Researcher: The target is horse uteroglobin: EICQSFADIIQGLFLGTPASFEAAVEPFKPDADMKAATTQLKTLVDFLPKNTKDSILKLMDKIAKSPLCA

The starting antibody Fv, numbered sequentially along each chain, with H: and L: distinguishing its residues from the target's, is: VH: QVQLQQSGPRLVRPSQTLSLTCAISGDSVTSSSSVWNWIRQSPSRGLEWLGYTYYTSQWINDYAVSVKSRITVNPDTSRNQFTLQLNSVTPEDTALYYCARETSKPSENYWGQGTLVTVSS VL: QSALTQPASVSGSPGQSITISCTGTSSDIGLGDFVSWYQQHPDKAPKVLLYYVDKRPSGVSSRFSGSKSGNTASLTISGLQAEDQADYHCSSISSKEAMVFGGGTKLTVL

This is the structural model for those sequences.
């Protein structure tokens, strides 16, 4: 079962500003390497076309609502 | 519920420093999910973002280009608040000042009630 | 001078649809998708209507929709109601600043 905090992090990765995403991951106490890696990931995601990101989010919503994820 | 309560002077003389406080209830200024913003509004310029602070193992700040040389935004963890300090004010700094909480879930974004600050002799 | 240009005012009748534009440079709005819209009633703080061009926070009516093409973002309000009379502001992340705003649009419902 995926916790709501993880789902919120994924939403922040795709839809959040860089600042709000960095803030959102802090409760999980990332070390310096984790922070650097997630910052790089956020930068790459922000360069993706919007329609690509929208499609990924639609799939993630389908996964979250699937009986397989219950 | 998160609430932001603003305080500070309503009149500041030119060349002085404008200082405003935003007290937070229902959340912590060290909350790892929040970005703490100052935004102002005037009839001539509309809304203007001024700057923010947020915590990620250290405090991170960023400021609008137009005020970067004169502005500081500081958290105060002991009083659970954050402050705006704007130096060397002129009448063009007359505005309604807002503090605002930003998160990655905008339904949880909250604004203070606003503080009207007049800069004049 | 605002980084993003909005019409100063727009009007419409109940039940109609209206659209408010928000235009800037490629560096202020065109290259990214972090466009937000705020509704502000008199003597109140702004409230987020839309973010990330077209996403609605929970509690925001589906009558509000958004789009962006090139350097112009648009807010559309369908089924116009008296309570929609307010000021509307757009914002974006620019290459230089974490947030830039439009000049605001006053919507009058006739």
């Amino acid at each position: 079962e995926i916790c709501q905090s993880f789902a919120d992090i994924i939403q922040g990765l795709f839809l959040g500003t860089p600042a709000s995403f960095e803030a959102a991951v802090e409760p999980f106490k990332p070390d310096a390497d984790m922070k650097a890696a997630t910052t790089q990931l956020k930068t790459l995601v922000d360069f993706l076309p919007k329609n690509t990101k929208d499609s990924i989010l639609k799939l993630m919503d389908k996964i979250a609502k699937s009986p397989l994820c219950a | 519920q998160v609430q932001l309560q603003q305080s500070g002077p309503r009149l500041v003389r030119p060349s002085q420093t404008l200082s405003l406080t935003c007290a937070i209830s229902g959340d912590s200024v060290t909350s790892s999910s929040s970005v703490w913003n100052w935004i102002r509004q005037s009839p001539s310029r509309g809304l203007e973002w001024l700057g923010y602070t947020y915590y990620t193992s250290q405090w991170i700040n960023d400021y609008a280009v137009s005020v970067k040389s004169r502005i500081t935004v500081n958290p105060d963890t002991s009083r659970n608040q954050f402050t705006l300090q704007l130096n060397s004010v002129t009448p063009e700094d007359t505005a309604l000042y807002y503090c605002a909480r930003e998160t990655s879930k905008p339904s949880e974004n909250y604004w203070g009630q606003g503080t009207l600050v007049t800069v004049s002799s | 001078q605002s980084a993003l240009t909005q019409p100063a005012s727009v009007s419409g009748s109940p039940g109609q649809s209206i659209t408010i534009s928000c235009t800037g440079t490629s560096s202020d709005i065109g290259l990214g998708d972090f466009v937000s819209w705020y509704q502000q009633h008199p003597d109140k703080a702004p409230k987020v209507l839309l973010y990330y061009v077209d996403k609605r926070p929970s509690g925001v009516s589906s009558r509000f929709s958004g789009s962006k093409s090139g350097n112009t973002a648009s807010l559309t309000i369908s089924g116009l109601q008296a309570e929609d009379q307010a000021d509307y502001h757009c914002s974006s992340i620019s290459s230089k600043e974490a947030m830039v705003f439009g000049g605001g649009t006053k919507l009058t419902v006739l």

Modeller: Every structure and every effect on binding here is a computational prediction, not a measurement.

Researcher: Would L:F34→Y help or hurt the interaction with the target?

Modeller: Neither, really, in the prediction, so the starting design remains our baseline. In CDR-L1, phenylalanine lies against G16, T17 and D46. Tyrosine trades G16 for P18, and its hydroxyl allows hydrogen bonds to K42 and D46. Elsewhere, H:T56 loses its hydrogen bond to E26.

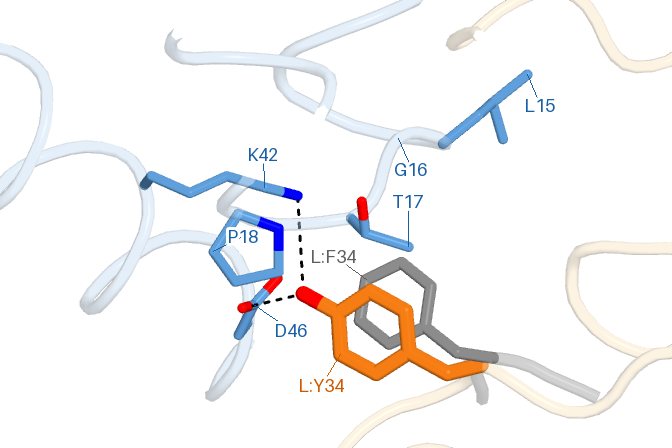
L:F34→Y beside target G16, T17, P18, K42 and D46, with the old side chain gray, the new one orange and target residues blue. Throughout, dashed lines are the polar contacts of just the one model drawn; the text counts only contacts that most of the models share.

Researcher: Is H:T103→L likely to hurt the interaction?

Modeller: No, it is predicted to help slightly, and it becomes the baseline. Either side chain at this CDR-H3 position only grazes S20, but neighbouring H:S104 now settles against that serine, so the benefit may be indirect.

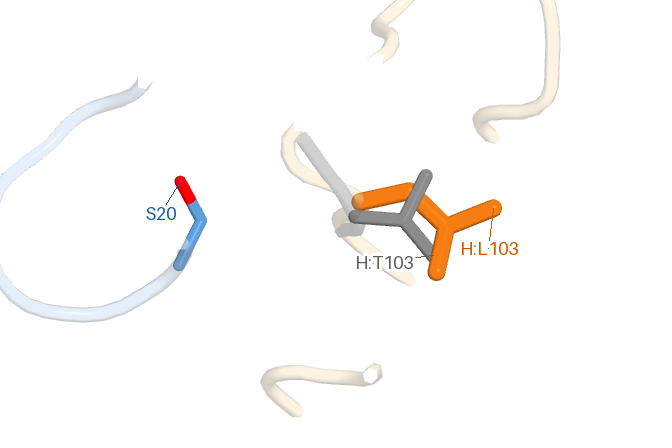
H:T103→L beside target S20.

Researcher: Does H:S32→N + L:D54→W improve binding, or is it a liability?

Modeller: It's a large predicted liability, and we keep the baseline. In CDR-H1, asparagine still touches P27 but loses serine's contact with E26 and its backbone hydrogen bond to A24. In CDR-L2, tryptophan rests against L15, K50 and the target's D54. That removes a close pairing of negative charges, but also the salt bridge to K50. Losing polar attachments may be the problem, though either change could be responsible.

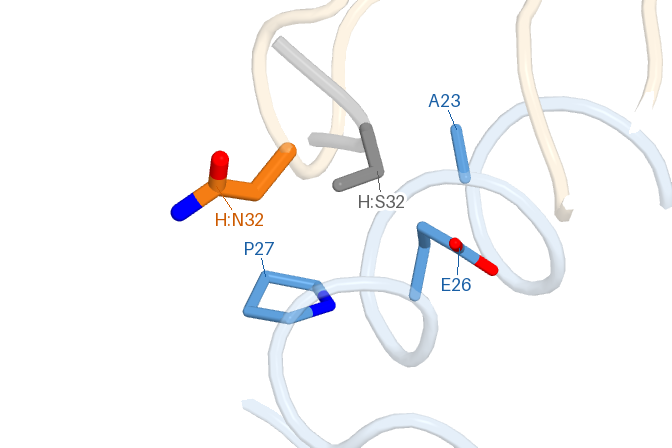
H:S32→N beside target A23, E26 and P27.

Researcher: Would H:S57→G help or hurt?

Modeller: Neither, really: predicted binding is similar, and the baseline stays. This CDR-H2 residue holds E26 through its backbone, which glycine can also do. The serine's hydrogen bond to K35 disappears, while H:T56 gives up E26 and bonds to K35 through its own backbone, perhaps compensating.

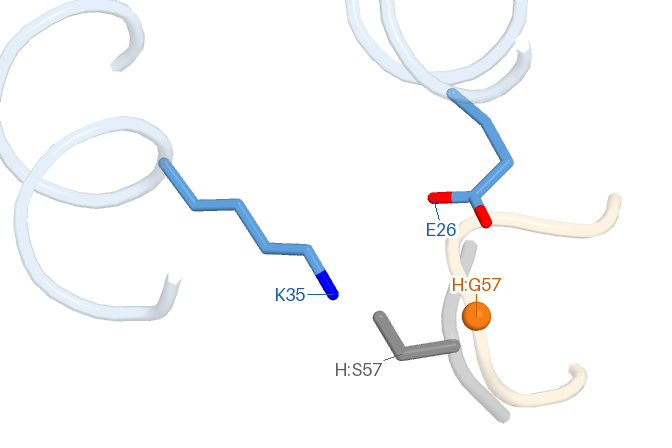
H:S57→G beside target E26 and K35.

Researcher: Is L:V53→E likely to weaken the interaction?

Modeller: No, it is expected to stay about the same, so we keep valine. Both side chains lean against K50 from CDR-L2. Glutamate could in principle pair with that lysine, but no salt bridge appears. Opposite charges being close does not guarantee one.

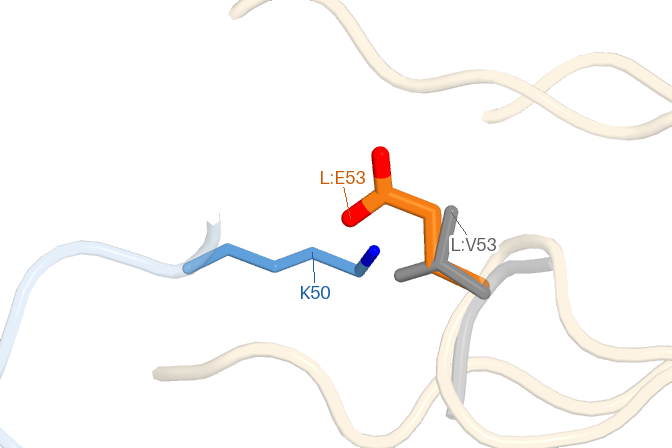
L:V53→E beside target K50.

Researcher: Does H:T56→L improve binding, or is it a liability?

Modeller: It's a severe liability in the prediction, and is dropped. In the baseline, this CDR-H2 threonine touches E22 and hydrogen-bonds to E26. With leucine, the antibody cannot be placed reliably on the target, so there are no new contacts to trust. A larger, nonpolar side chain may fit poorly beside these glutamates. The E26 bond alone is an unlikely explanation, since other designs lose it harmlessly.

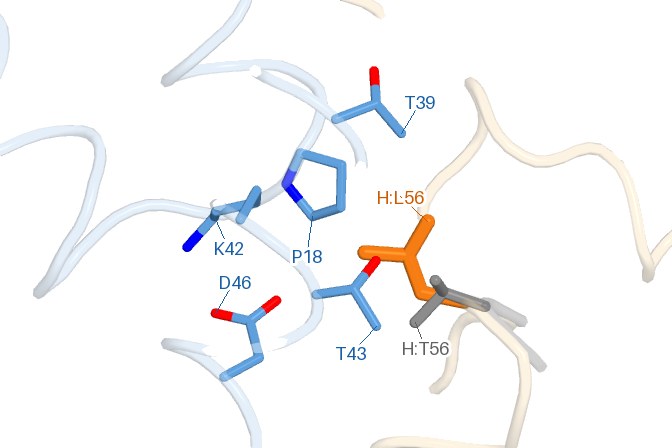
H:T56→L, with the old binder laid onto the new pose and target P18, T39, K42, T43 and D46 drawn.

Researcher: Would H:S57→G + L:F34→A help or hurt the interaction?

Modeller: Help slightly, by the prediction, and both changes enter the baseline. Glycine again keeps the backbone bond to E26 as H:T56 switches to K35. Alanine gives up the ring's contacts with G16, T17 and D46, while H:P106 comes against L15. That new hydrophobic contact might contribute, but the contacts don't clearly explain the gain.

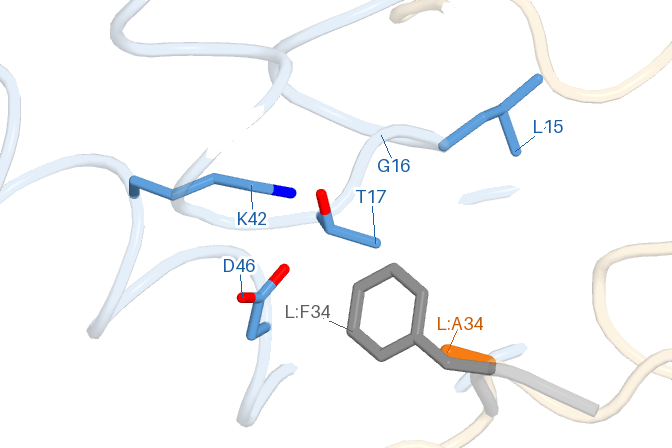
L:F34→A beside target L15, G16, T17, K42 and D46.

Researcher: Is H:L103→S + L:Y52→M likely to hurt?

Modeller: Yes, predicted binding is worse, so neither is kept. H:S103 remains at the margin of S20. In CDR-L2, tyrosine lies against F14, L15 and K53, hydrogen-bonding to K53 and the F14 backbone, whereas methionine retains only L15. H:Y54 also leaves E22 and A23, and H:P106 leaves L15. Losing the ring and hydroxyl is a plausible cause, though this design doesn't isolate it.

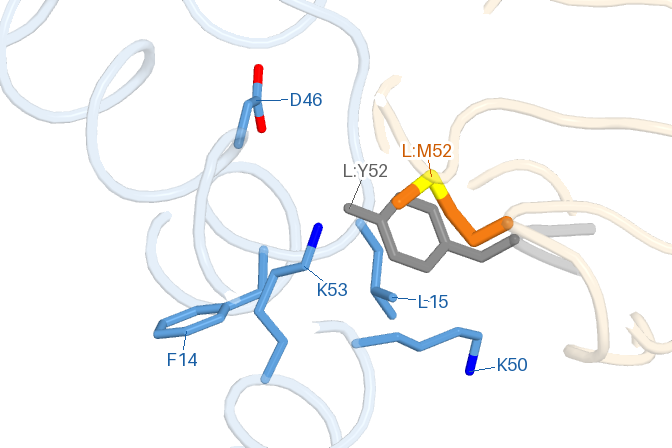
L:Y52→M beside target F14, L15, K50 and K53.

Researcher: Does L:L31→I + L:A34→Y improve binding, or is it a liability?

Modeller: It improves predicted binding slightly and becomes the baseline. Neither leucine nor isoleucine at L:31 makes a lasting target contact here. At L:34, tyrosine spans a gap that alanine cannot, touching D46 and hydrogen-bonding to it and K42. Meanwhile, L:Y52 exchanges its bonds to F14 and K53 for one to the target's D54, and meets L57. The added bonds may help, but the two changes can't be separated.

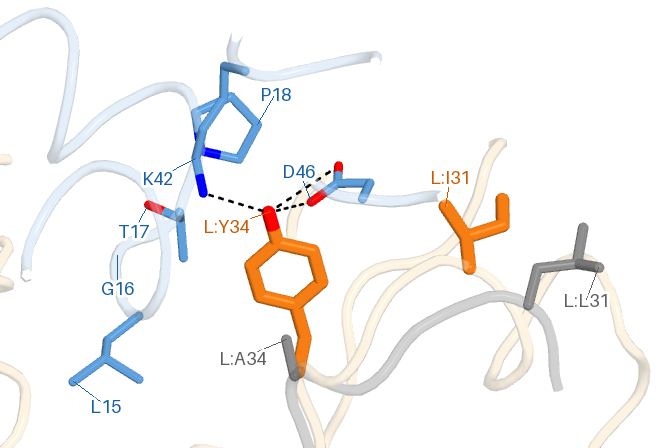
L:A34→Y and L:L31→I with target T17, P18, K42 and D46.

Researcher: Would L:G32→K help or hurt?

Modeller: Neither, as modelled, so glycine stays. In CDR-L1 it just brushes D46 and K53, and lysine finds no stable partner, even with acidic D46 nearby. Elsewhere, gains and losses may cancel: L:I31 meets F47 and H:K105 meets D8, while L:Y52 lets go of the target's D54 and L57.

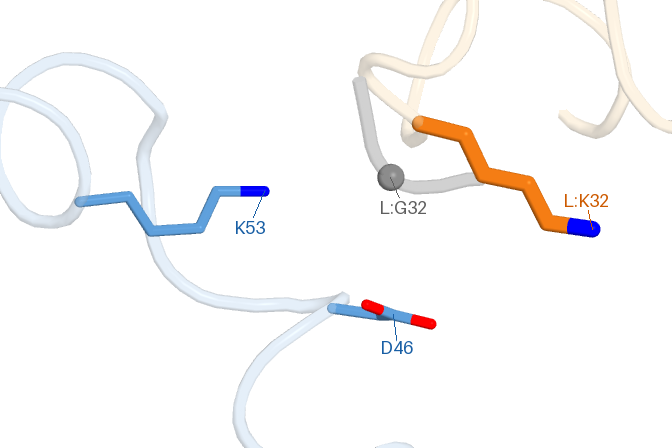
L:G32→K beside target D46 and K53.

Researcher: Is H:I60→K + L:S95→K likely to hurt the interaction?

Modeller: No, it is actually predicted to help, and this is our new baseline. Isoleucine at H:60, in CDR-H2, has no persistent contact, but lysine extends alongside E22 and forms a salt bridge with it. L:95, in CDR-L3, has no settled partner before or after. The new charge pair is the likelier explanation, although a contribution from L:K95 can't be excluded.

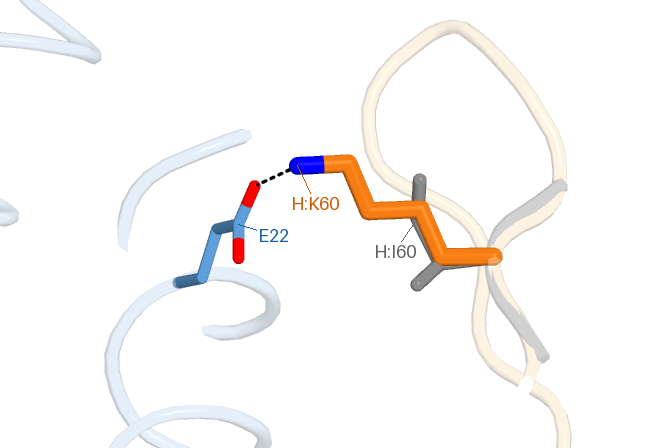
H:I60→K beside target E22.

Researcher: Does H:V35→Q + L:Y34→K improve binding, or is it a liability?

Modeller: It's a major predicted liability, so the baseline stands. In CDR-H1, valine sits against A19 and S20, while glutamine touches T17 and A19 and bonds to the A19 backbone. Lysine at L:34 gains a salt bridge to D46 and a bond to the G16 backbone, but puts positive charge near K42, tyrosine's former partner. The whole pose shifts, and H:S32 loses A24 and P27. Charge repulsion, the longer glutamine or both may outweigh the new bonds.

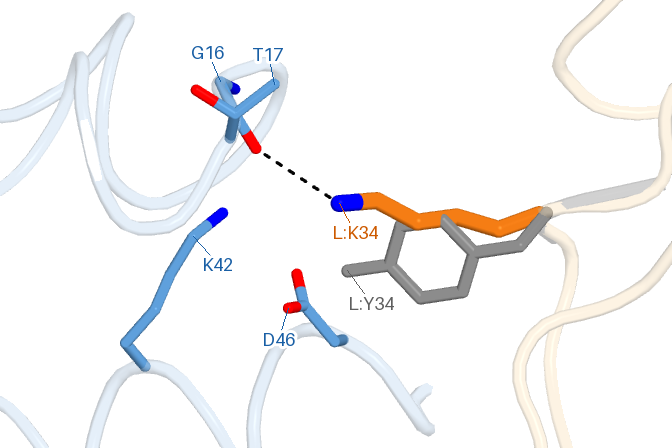
L:Y34→K, with the old binder laid onto the new pose and target G16, T17, K42 and D46 drawn.

Researcher: Would L:Y51→I + L:Y52→Q help or hurt?

Modeller: Hurt slightly, according to the prediction, so both tyrosines stay. Framework position L:51 only skims L15 either way. Glutamine at L:52 still touches L15 and bonds to its backbone, but lacks tyrosine's contacts with K50 and L57 and its bond to the target's D54. H:K105 also loses a salt bridge to D8. As with methionine, the replacement may cover this patch less well than the ring does.

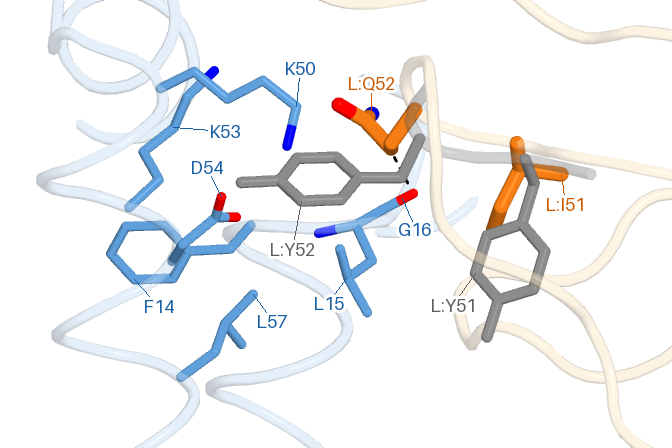
L:Y52→Q and L:Y51→I beside target L15, K50, D54 and L57.

Researcher: Is H:S32→L + L:Y34→H likely to hurt binding?

Modeller: Yes, it is predicted to, and neither change is kept. Leucine stays against E26 and P27 but, like asparagine, loses the backbone bond to A24. Histidine bonds to the backbones of L15 and G16 instead of engaging K42 and D46. H:K60 also fits less closely against E22. Either change could account for the decline.

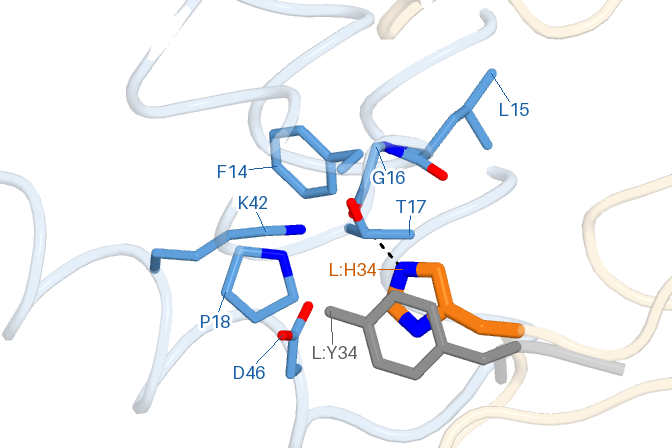
L:Y34→H beside target L15, G16, K42 and D46.

Researcher: Does L:K55→R + L:I93→V improve binding, or is it a liability?

Modeller: It improves computed binding slightly, and both join the baseline. Arginine in CDR-L2 lies against L15 as lysine does, and valine in CDR-L3 preserves isoleucine's contact with T17. The differences appear in CDR-L1, where L:I31 meets F47 and L:G32 forms a backbone-to-backbone hydrogen bond with D46. These conservative changes may let that loop seat better.

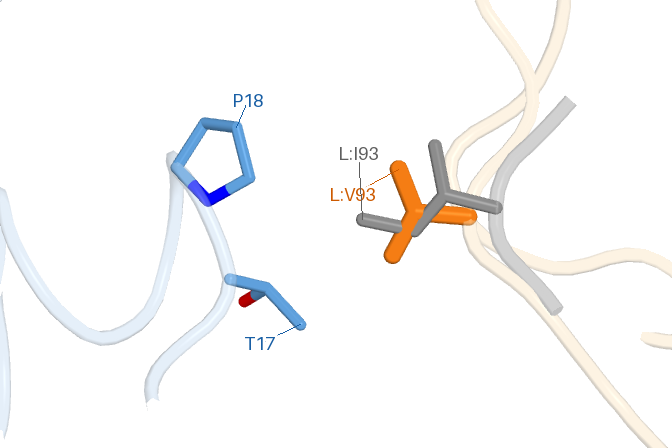
L:I93→V beside target T17 and P18.

Researcher: Would H:K60→R help or hurt the interaction?

Modeller: Neither, really, in the prediction, so lysine stays. Arginine preserves the salt bridge to E22 without lying as closely against it. This suggests that the positive charge matters more than which side chain carries it.

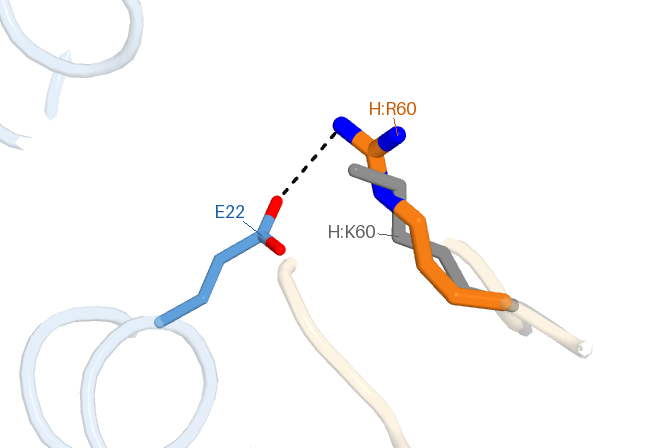
H:K60→R beside target E22.

Researcher: Which design is best overall?

Modeller: The current baseline, carrying H:S57→G + H:I60→K + H:T103→L + L:L31→I + L:F34→Y + L:K55→R + L:I93→V + L:S95→K. Mostly slight gains add up to far better predicted binding than at the start, with a confidently modelled interface. Its sequence is: VH: QVQLQQSGPRLVRPSQTLSLTCAISGDSVTSSSSVWNWIRQSPSRGLEWLGYTYYTGQWKNDYAVSVKSRITVNPDTSRNQFTLQLNSVTPEDTALYYCARELSKPSENYWGQGTLVTVSS VL: QSALTQPASVSGSPGQSITISCTGTSSDIGIGDYVSWYQQHPDKAPKVLLYYVDRRPSGVSSRFSGSKSGNTASLTISGLQAEDQADYHCSSVSKKEAMVFGGGTKLTVL

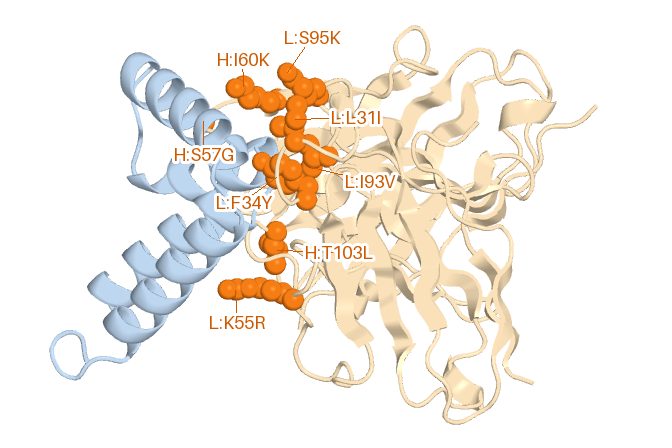
The whole final complex, with the target pale blue, the binder pale orange and side chains that differ from the start as orange spheres.

Researcher: What does this target want from a binder?

Modeller: On the heavy chain, the predictions favor a long, positive side chain at H:60 to pair with E22, which H:Y54 also hydrogen-bonds. Nearby they favor compact residues: serine at H:32 by P27, valine at H:35 over A19 and S20, threonine at H:56, and glycine or serine at H:57, whose backbone holds E26. H:E102 supplies a hydrogen bond to T17.

On the light chain, they favor tyrosine at L:52, covering L15, K50 and L57, with L:R55 and H:P106 also enclosing L15. Tyrosine at L:34 suits K42 and D46, probably because a neutral hydroxyl can bond to either charge, although phenylalanine and alanine are tolerated. Acidic L:D33 and L:D54 pair with K53 and K50, respectively.

The clearest thing to avoid is leucine at H:56. The predictions also disfavor larger residues at H:32 or H:35, lysine or histidine at L:34, removing the ring at L:52 and tryptophan at L:54, but those warnings come from paired changes and are less certain.